# Tuning a minibinder against a Breoghania Hpt domain

The starting design is a 90-residue minibinder that lays its strands and second helix against the helices of an Hpt domain-containing protein from Breoghania sp.

Target sequence: MSATGASSDSGKNGVPVDLAHLARHTFGDRGLQQEVLALFENQSAIWMERLKRAGDASELSEAAHSLKGSARGIGAWQVAELAERLEVDGKATVGRLSMLEGDKVPSQAARDLTRDLEEALGETNTFIKAFLEDSGSAAKGGEDGADMTLG

Starting binder: PSRYRYSLFAYWEERDDDDDTTHLFIVRYDEENKEYILVLYTDRNGEKEKTEFKAPNKEDLREALRQFAKENNFDEDTVRSMEFALELAR

Predicted starting complex, target first:
Amino acid sequence: MSATGASSDSGKNGVPVDLAHLARHTFGDRGLQQEVLALFENQSAIWMERLKRAGDASELSEAAHSLKGSARGIGAWQVAELAERLEVDGKATVGRLSMLEGDKVPSQAARDLTRDLEEALGETNTFIKAFLEDSGSAAKGGEDGADMTLG
Amino acid sequence: PSRYRYSLFAYWEERDDDDDTTHLFIVRYDEENKEYILVLYTDRNGEKEKTEFKAPNKEDLREALRQFAKENNFDEDTVRSMEFALELAR
């Protein structure tokens, strides 16, 4: 888990999104940046729900794969790392459980990773909510900070 | 006014020996025109491009995306990620 410390260089001190990465891939467009963050919040909930309700390791691995991609897109490296580890564990479990009932669930390691992932995602989404609120205020907060909307 | 009922995004990186290419892909459904709109933002070593596709259904959109990806040499992981994001679209 703590192996992701090197890849969270812009996420220091509880900033779970690499904003430099996000800005680069949203072309420096603040509106697109905000849209992508809002989309991540919605999409991550869908994938997390599928991951938690997965009836077998294959479904778990697929959901984890999707969450990993989305997290990389916004520079949520901690979420991406945990999702990647879950994806790998799910594939290994499928190989062992292919002859078992489809309701056999992931290993204890996978359950621990799922809990860690949900926590990291919660922190990320909390940051996103605050970021979008601040950005919205700055962009459209003529009442609160009139000088900030010099458009 | 959002005439768009929902939006989805996907993102991935392609690595060539000398190139660093990224793609940000957003799919929207336009309720007024009953069509999907895909916007692709590509950054090839700092050169930015924006491409837009429209299609009445996901199958047509997927085909257009595959053709564009072939013409622009997207790797398989990029195409898979794009198709996966389309699975979330309604």

Every binding outcome here is computed from a predicted structure of the interface; nothing is measured.

On binder strand 1, F9 nestles among target V36, L39, F40, Q43 and S70, while Y11 lies against target H25, R72 and G73. Strands 2 to 4 cover the area around target F27 and L32, and helix 2 reaches target W47 and H65. Each variant is made from, and compared with, the best design so far, called the incumbent.

## Variant 1: Y11N+K48I

Binder Y11 touches target H25, R72 and G73, and K48, on strand 4, rests on target F27. The modelled interaction gets weaker, so both mutations are dropped. The binder shifts, with I48 still on target F27 but N11 only grazing target G69 and R72. Losing the broad aromatic ring may be the cost, though neither mutation is isolated.

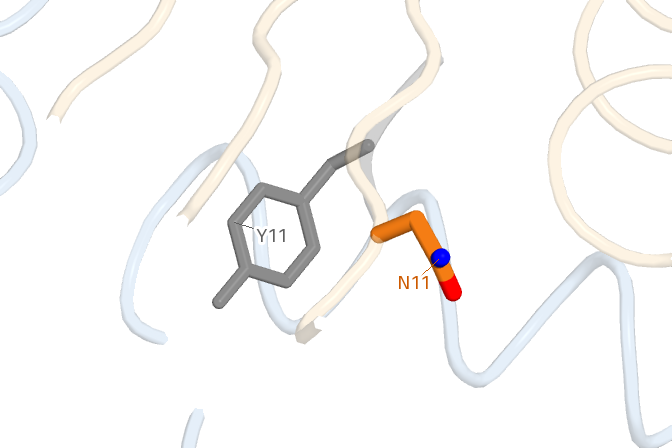
Y11N, with the old binder overlaid on the new pose; old side chains are gray, new ones orange and target residues blue, though none is near enough to draw here. Only one of the repeated predictions is pictured each time, with dashes for its possible hydrogen bonds; some don't hold up in repeat predictions, and the text doesn't count them.

## Variant 2: F9Y+E13L

On binder strand 1, F9 fills the hydrophobic patch around target F40, and E13 skims target H21. The pair is predicted to be deleterious and is discarded. Neither new residue holds a contact, and in the shifted pose binder Y11 leaves target H25 and R72. The patch may not accommodate tyrosine's hydroxyl, although E13L could contribute.

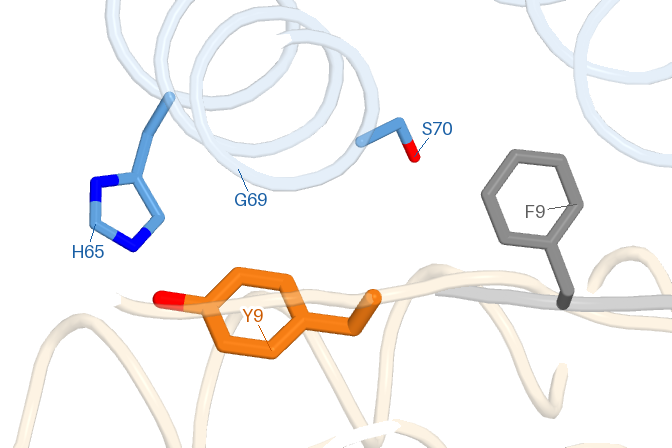
F9Y with target H65, G69 and S70, the old binder overlaid on the new pose.

## Variant 3: L8Y+R80M

Binder L8, on strand 1, touches target Q43, while R80, on helix 2, hydrogen-bonds to target H65. The predicted effect is neutral, and the incumbent stays. Y8 still meets target Q43 and M80 makes no lasting contact, suggesting that the arginine's hydrogen bond is dispensable.

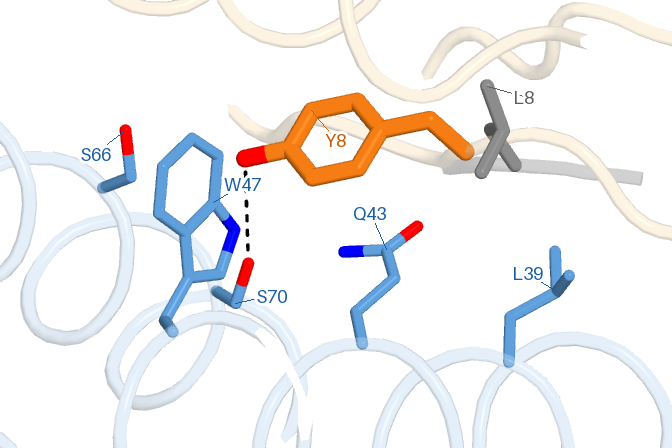
L8Y with target L39, Q43, W47, S66 and S70.

## Variant 4: D43E+F84W

Binder D43, on strand 3, grazes target R24 and F27; F84, on helix 2, brushes target W47, E62 and S66. The modelled interaction is about unchanged, so neither mutation is kept. E43 forms a salt bridge with target R24, W84 leans on target W47 and E62, and binder S81 hydrogen-bonds to target H65. The contacts do not explain the lack of gain.

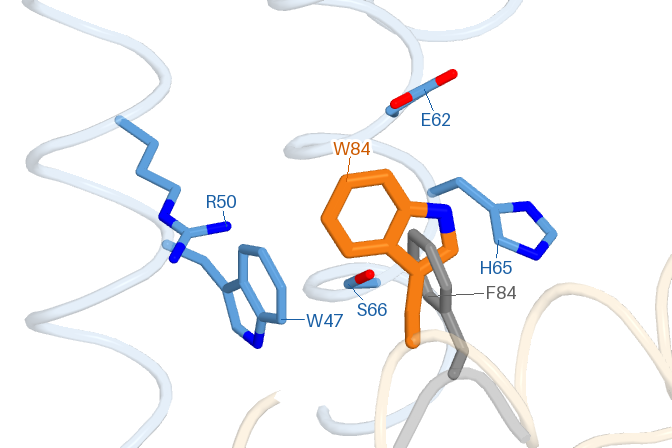
F84W with target W47, R50, E62, H65 and S66.

## Variant 5: Y11F

This mutation removes the hydroxyl from binder Y11, which lies against target H25, R72 and G73. It is predicted to be neutral and is not adopted. F11 retains target H25 and G73. Read alongside variant 1, this suggests that the ring matters more than its hydroxyl.

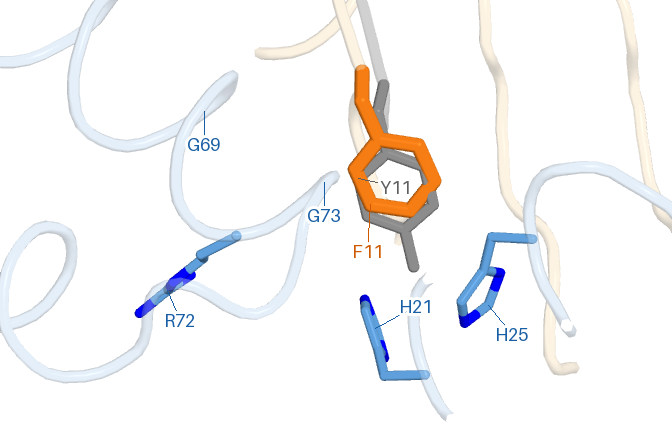
Y11F with target H21, H25, G69, R72 and G73.

## Variant 6: F84W

Binder F84, in light contact with target W47, E62 and S66, now changes alone. Expected binding stays about level, and the incumbent stands. W84 settles against target R50, and binder S81 again bonds to target H65. The larger ring finds different partners than in variant 4, perhaps because no snug pocket holds it.

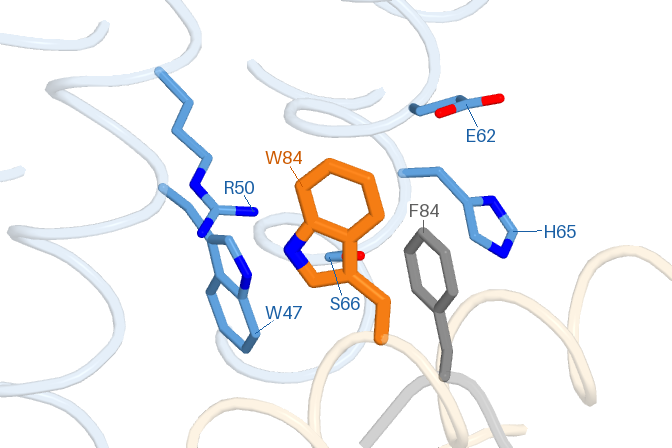
F84W with target W47, R50, E62, H65 and S66.

## Variant 7: L8H

Binder L8 sits against target Q43. Histidine has a neutral predicted effect and is not kept. H8 preserves the contact and adds a hydrogen bond to that glutamine, which may merely replace bonds to water.

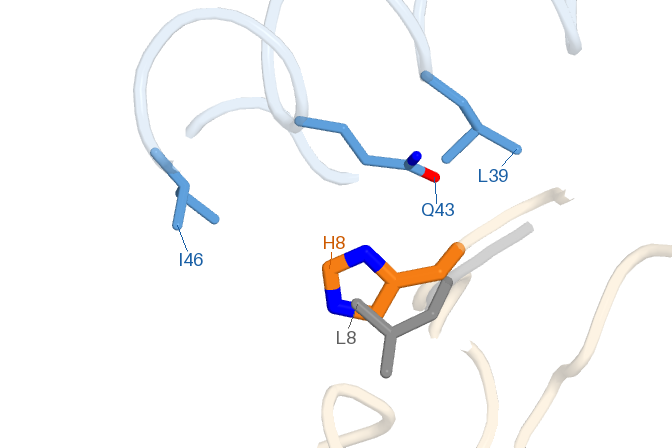
L8H with target L39, Q43 and I46.

## Variant 8: P1S+D77A

Neither binder P1, at the N-terminus, nor D77, on helix 2, holds a target contact. The modelled interaction gets stronger, making this the incumbent. S1 remains free, but A77 meets target H65. Binder D43, S81 and F84 gain contacts with target H25, S66 and R50, respectively. Removing a carboxylate that is costly to bury may let the helix settle, though P1S cannot be excluded.

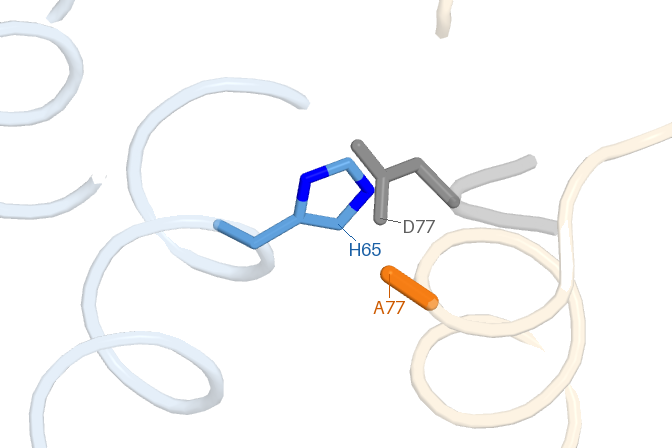
D77A with target H65, the old binder overlaid on the new pose.

## Variant 9: I26D+A85L

Binder I26, on strand 2, rests on target L32, and A85, on helix 2, just reaches target W47. This variant is expected to be a much weaker binder and is rejected. No reliable pose emerges, so its contacts cannot be read. Placing a charge against leucine is a plausible cause, but this pair alone cannot assign blame.

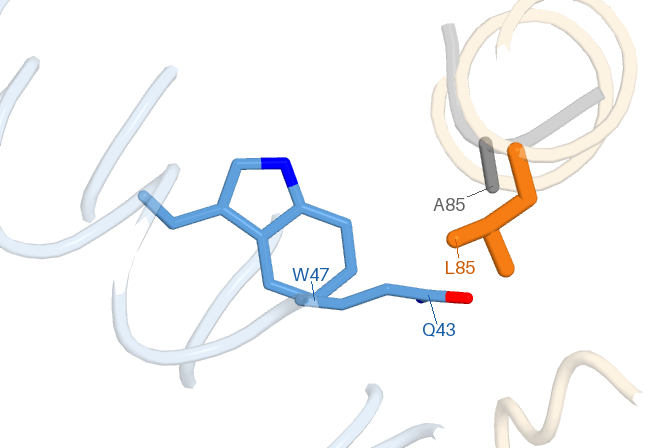
A85L with target Q43 and W47, the variant overlaid on the earlier design's pose.

## Variant 10: K50L+A85L

Binder K50, on strand 4, has no stable target partner, and A85 brushes target W47. The predicted effect is positive, and both mutations are carried forward. L85 fits against target Q43 and W47, binder S81 also gains that tryptophan, and L50 skims target F27. Better hydrophobic filling by L85 seems likely, although K50L may help. This also points to I26D as the trouble in variant 9.

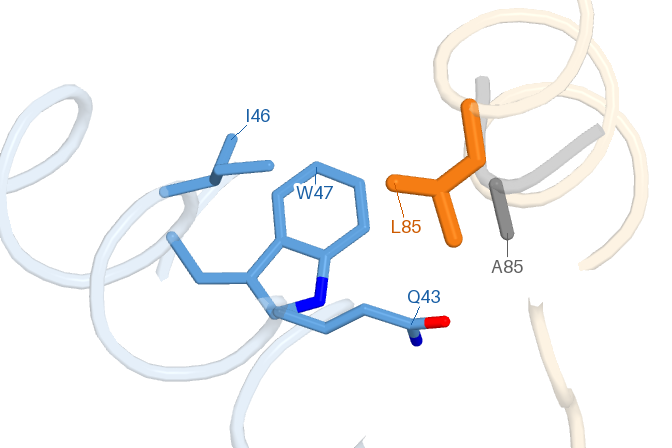
A85L with target Q43, I46 and W47.

## Variant 11: F9N+K48I

Binder F9 now contacts target V36, L39, F40, Q43, S70 and I74. Binder K48 touches target F27 and hydrogen-bonds to the backbone of target R24. The modelled interaction gets far weaker, and the incumbent stays. In the shifted pose, N9 keeps target V36, L39 and the backbone hydrogen bond to Q43, while I48 keeps only target F27. Emptying the hydrophobic patch probably hurts, though the lost lysine bond may also count.

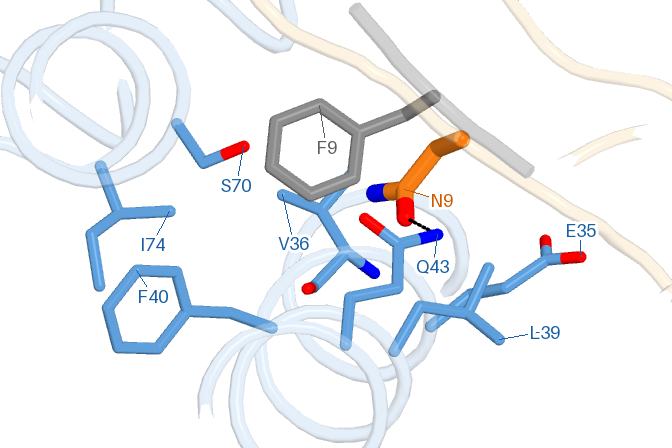
F9N with target E35, V36, L39, F40, Q43, S70 and I74.

## Variant 12: D43E

By now binder D43 forms a salt bridge with target R24. Lengthening it is predicted to be beneficial, and the mutation joins the incumbent. E43 keeps the bridge, and binder Y41 gains target T26, although binder R28 loses its bridge to target E35. The extra reach may let the sheet sit more comfortably. Since variant 4 shows no gain, the benefit apparently depends on the accompanying mutations.

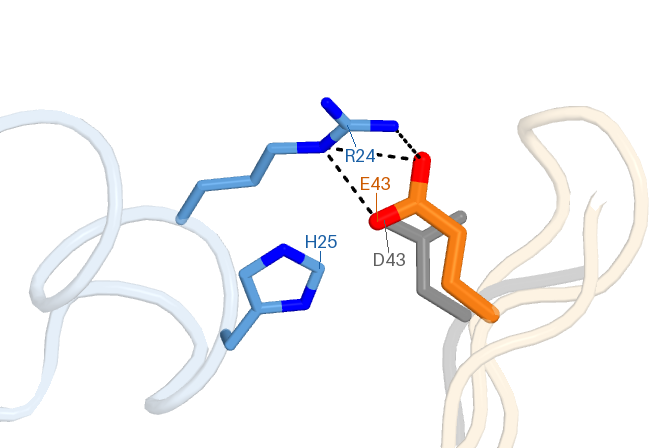
D43E with target R24 and H25.

## Variant 13: L88Y

Binder L88, late in helix 2, now lies against target I46. The predicted effect of tyrosine is negative, so leucine stays. Y88 still touches target I46, but binder Y41 loses target T26. The bulkier ring may nudge the whole binder.

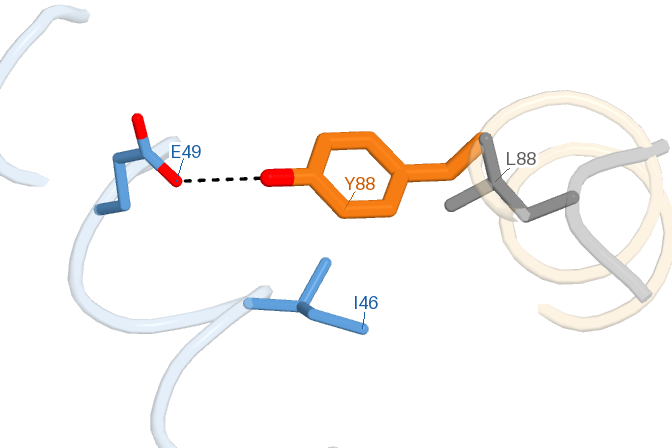
L88Y with target I46 and E49.

## Variant 14: I26V+S81T

Binder I26 contacts target L32, while S81 touches target W47 and hydrogen-bonds to target S66. The pair is predicted to be neutral and is set aside. These contacts all survive, and T81 adds packing against target S66, while binder Y11 loses target H21. Both substitutions are conservative, which probably explains the tolerance.

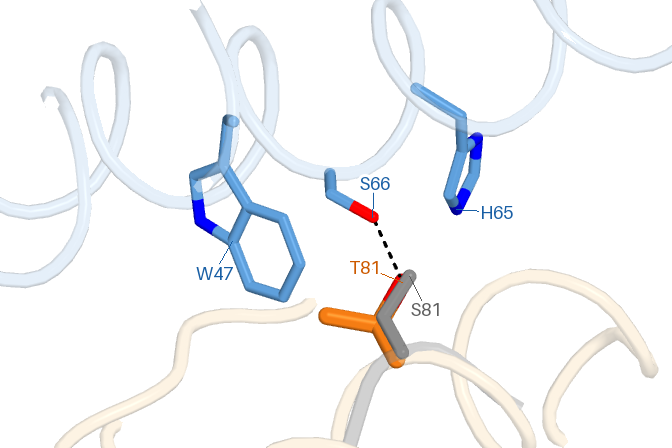
S81T with target W47, H65 and S66.

## Variant 15: L88K

Binder L88, the partner of target I46, becomes lysine. The result is expected to be a weaker binder and is dropped. K88 finds no lasting contact, and binder Y41 again loses target T26. With tyrosine also disfavored, this site seems to prefer a moderately sized nonpolar side chain.

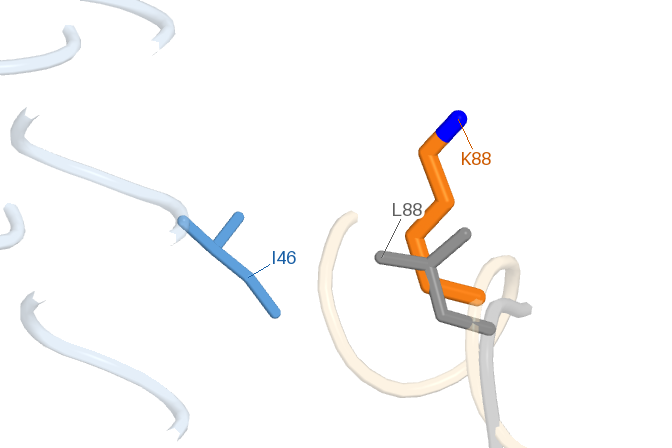
L88K with target I46.

## The final design

The best design is variant 12, carrying P1S+D43E+K50L+D77A+A85L. It is expected to be a much stronger binder than the start, and its interface is predicted with confidence.

Final binder: SSRYRYSLFAYWEERDDDDDTTHLFIVRYDEENKEYILVLYTERNGEKELTEFKAPNKEDLREALRQFAKENNFDEATVRSMEFLLELAR

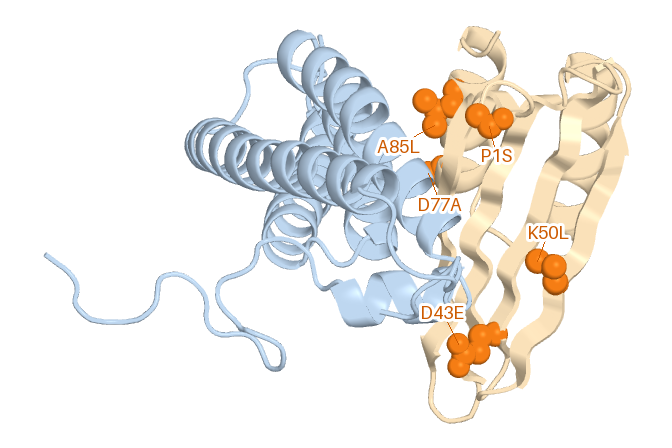
The final complex, with the target pale blue, the binder pale orange and side chains that differ from the start as orange spheres.

## What this target wants

On the binder's sheet, the predictions favor phenylalanine at 9 for the patch around target F40, an aromatic ring at 11 against target H25, and a branched hydrophobic residue at 26 against target L32. Binder Y41 and K48 cover target F27, and in the final setting glutamate at 43 is preferred for pairing with target R24.

On helix 2, they favor alanine at 77 beside target H65, serine or threonine at 81 for target S66, and leucines at 85 and 88 against target W47 and I46. Binder positions 8, 80 and 84 tolerate the substitutions tried.

The predictions argue against polar replacements at 9, losing the ring at 11, a negative charge at 26, and tyrosine or lysine at 88. The preferences at 43 and 88 rest on single mutations, whereas most others are inferred from pairs and are less certain.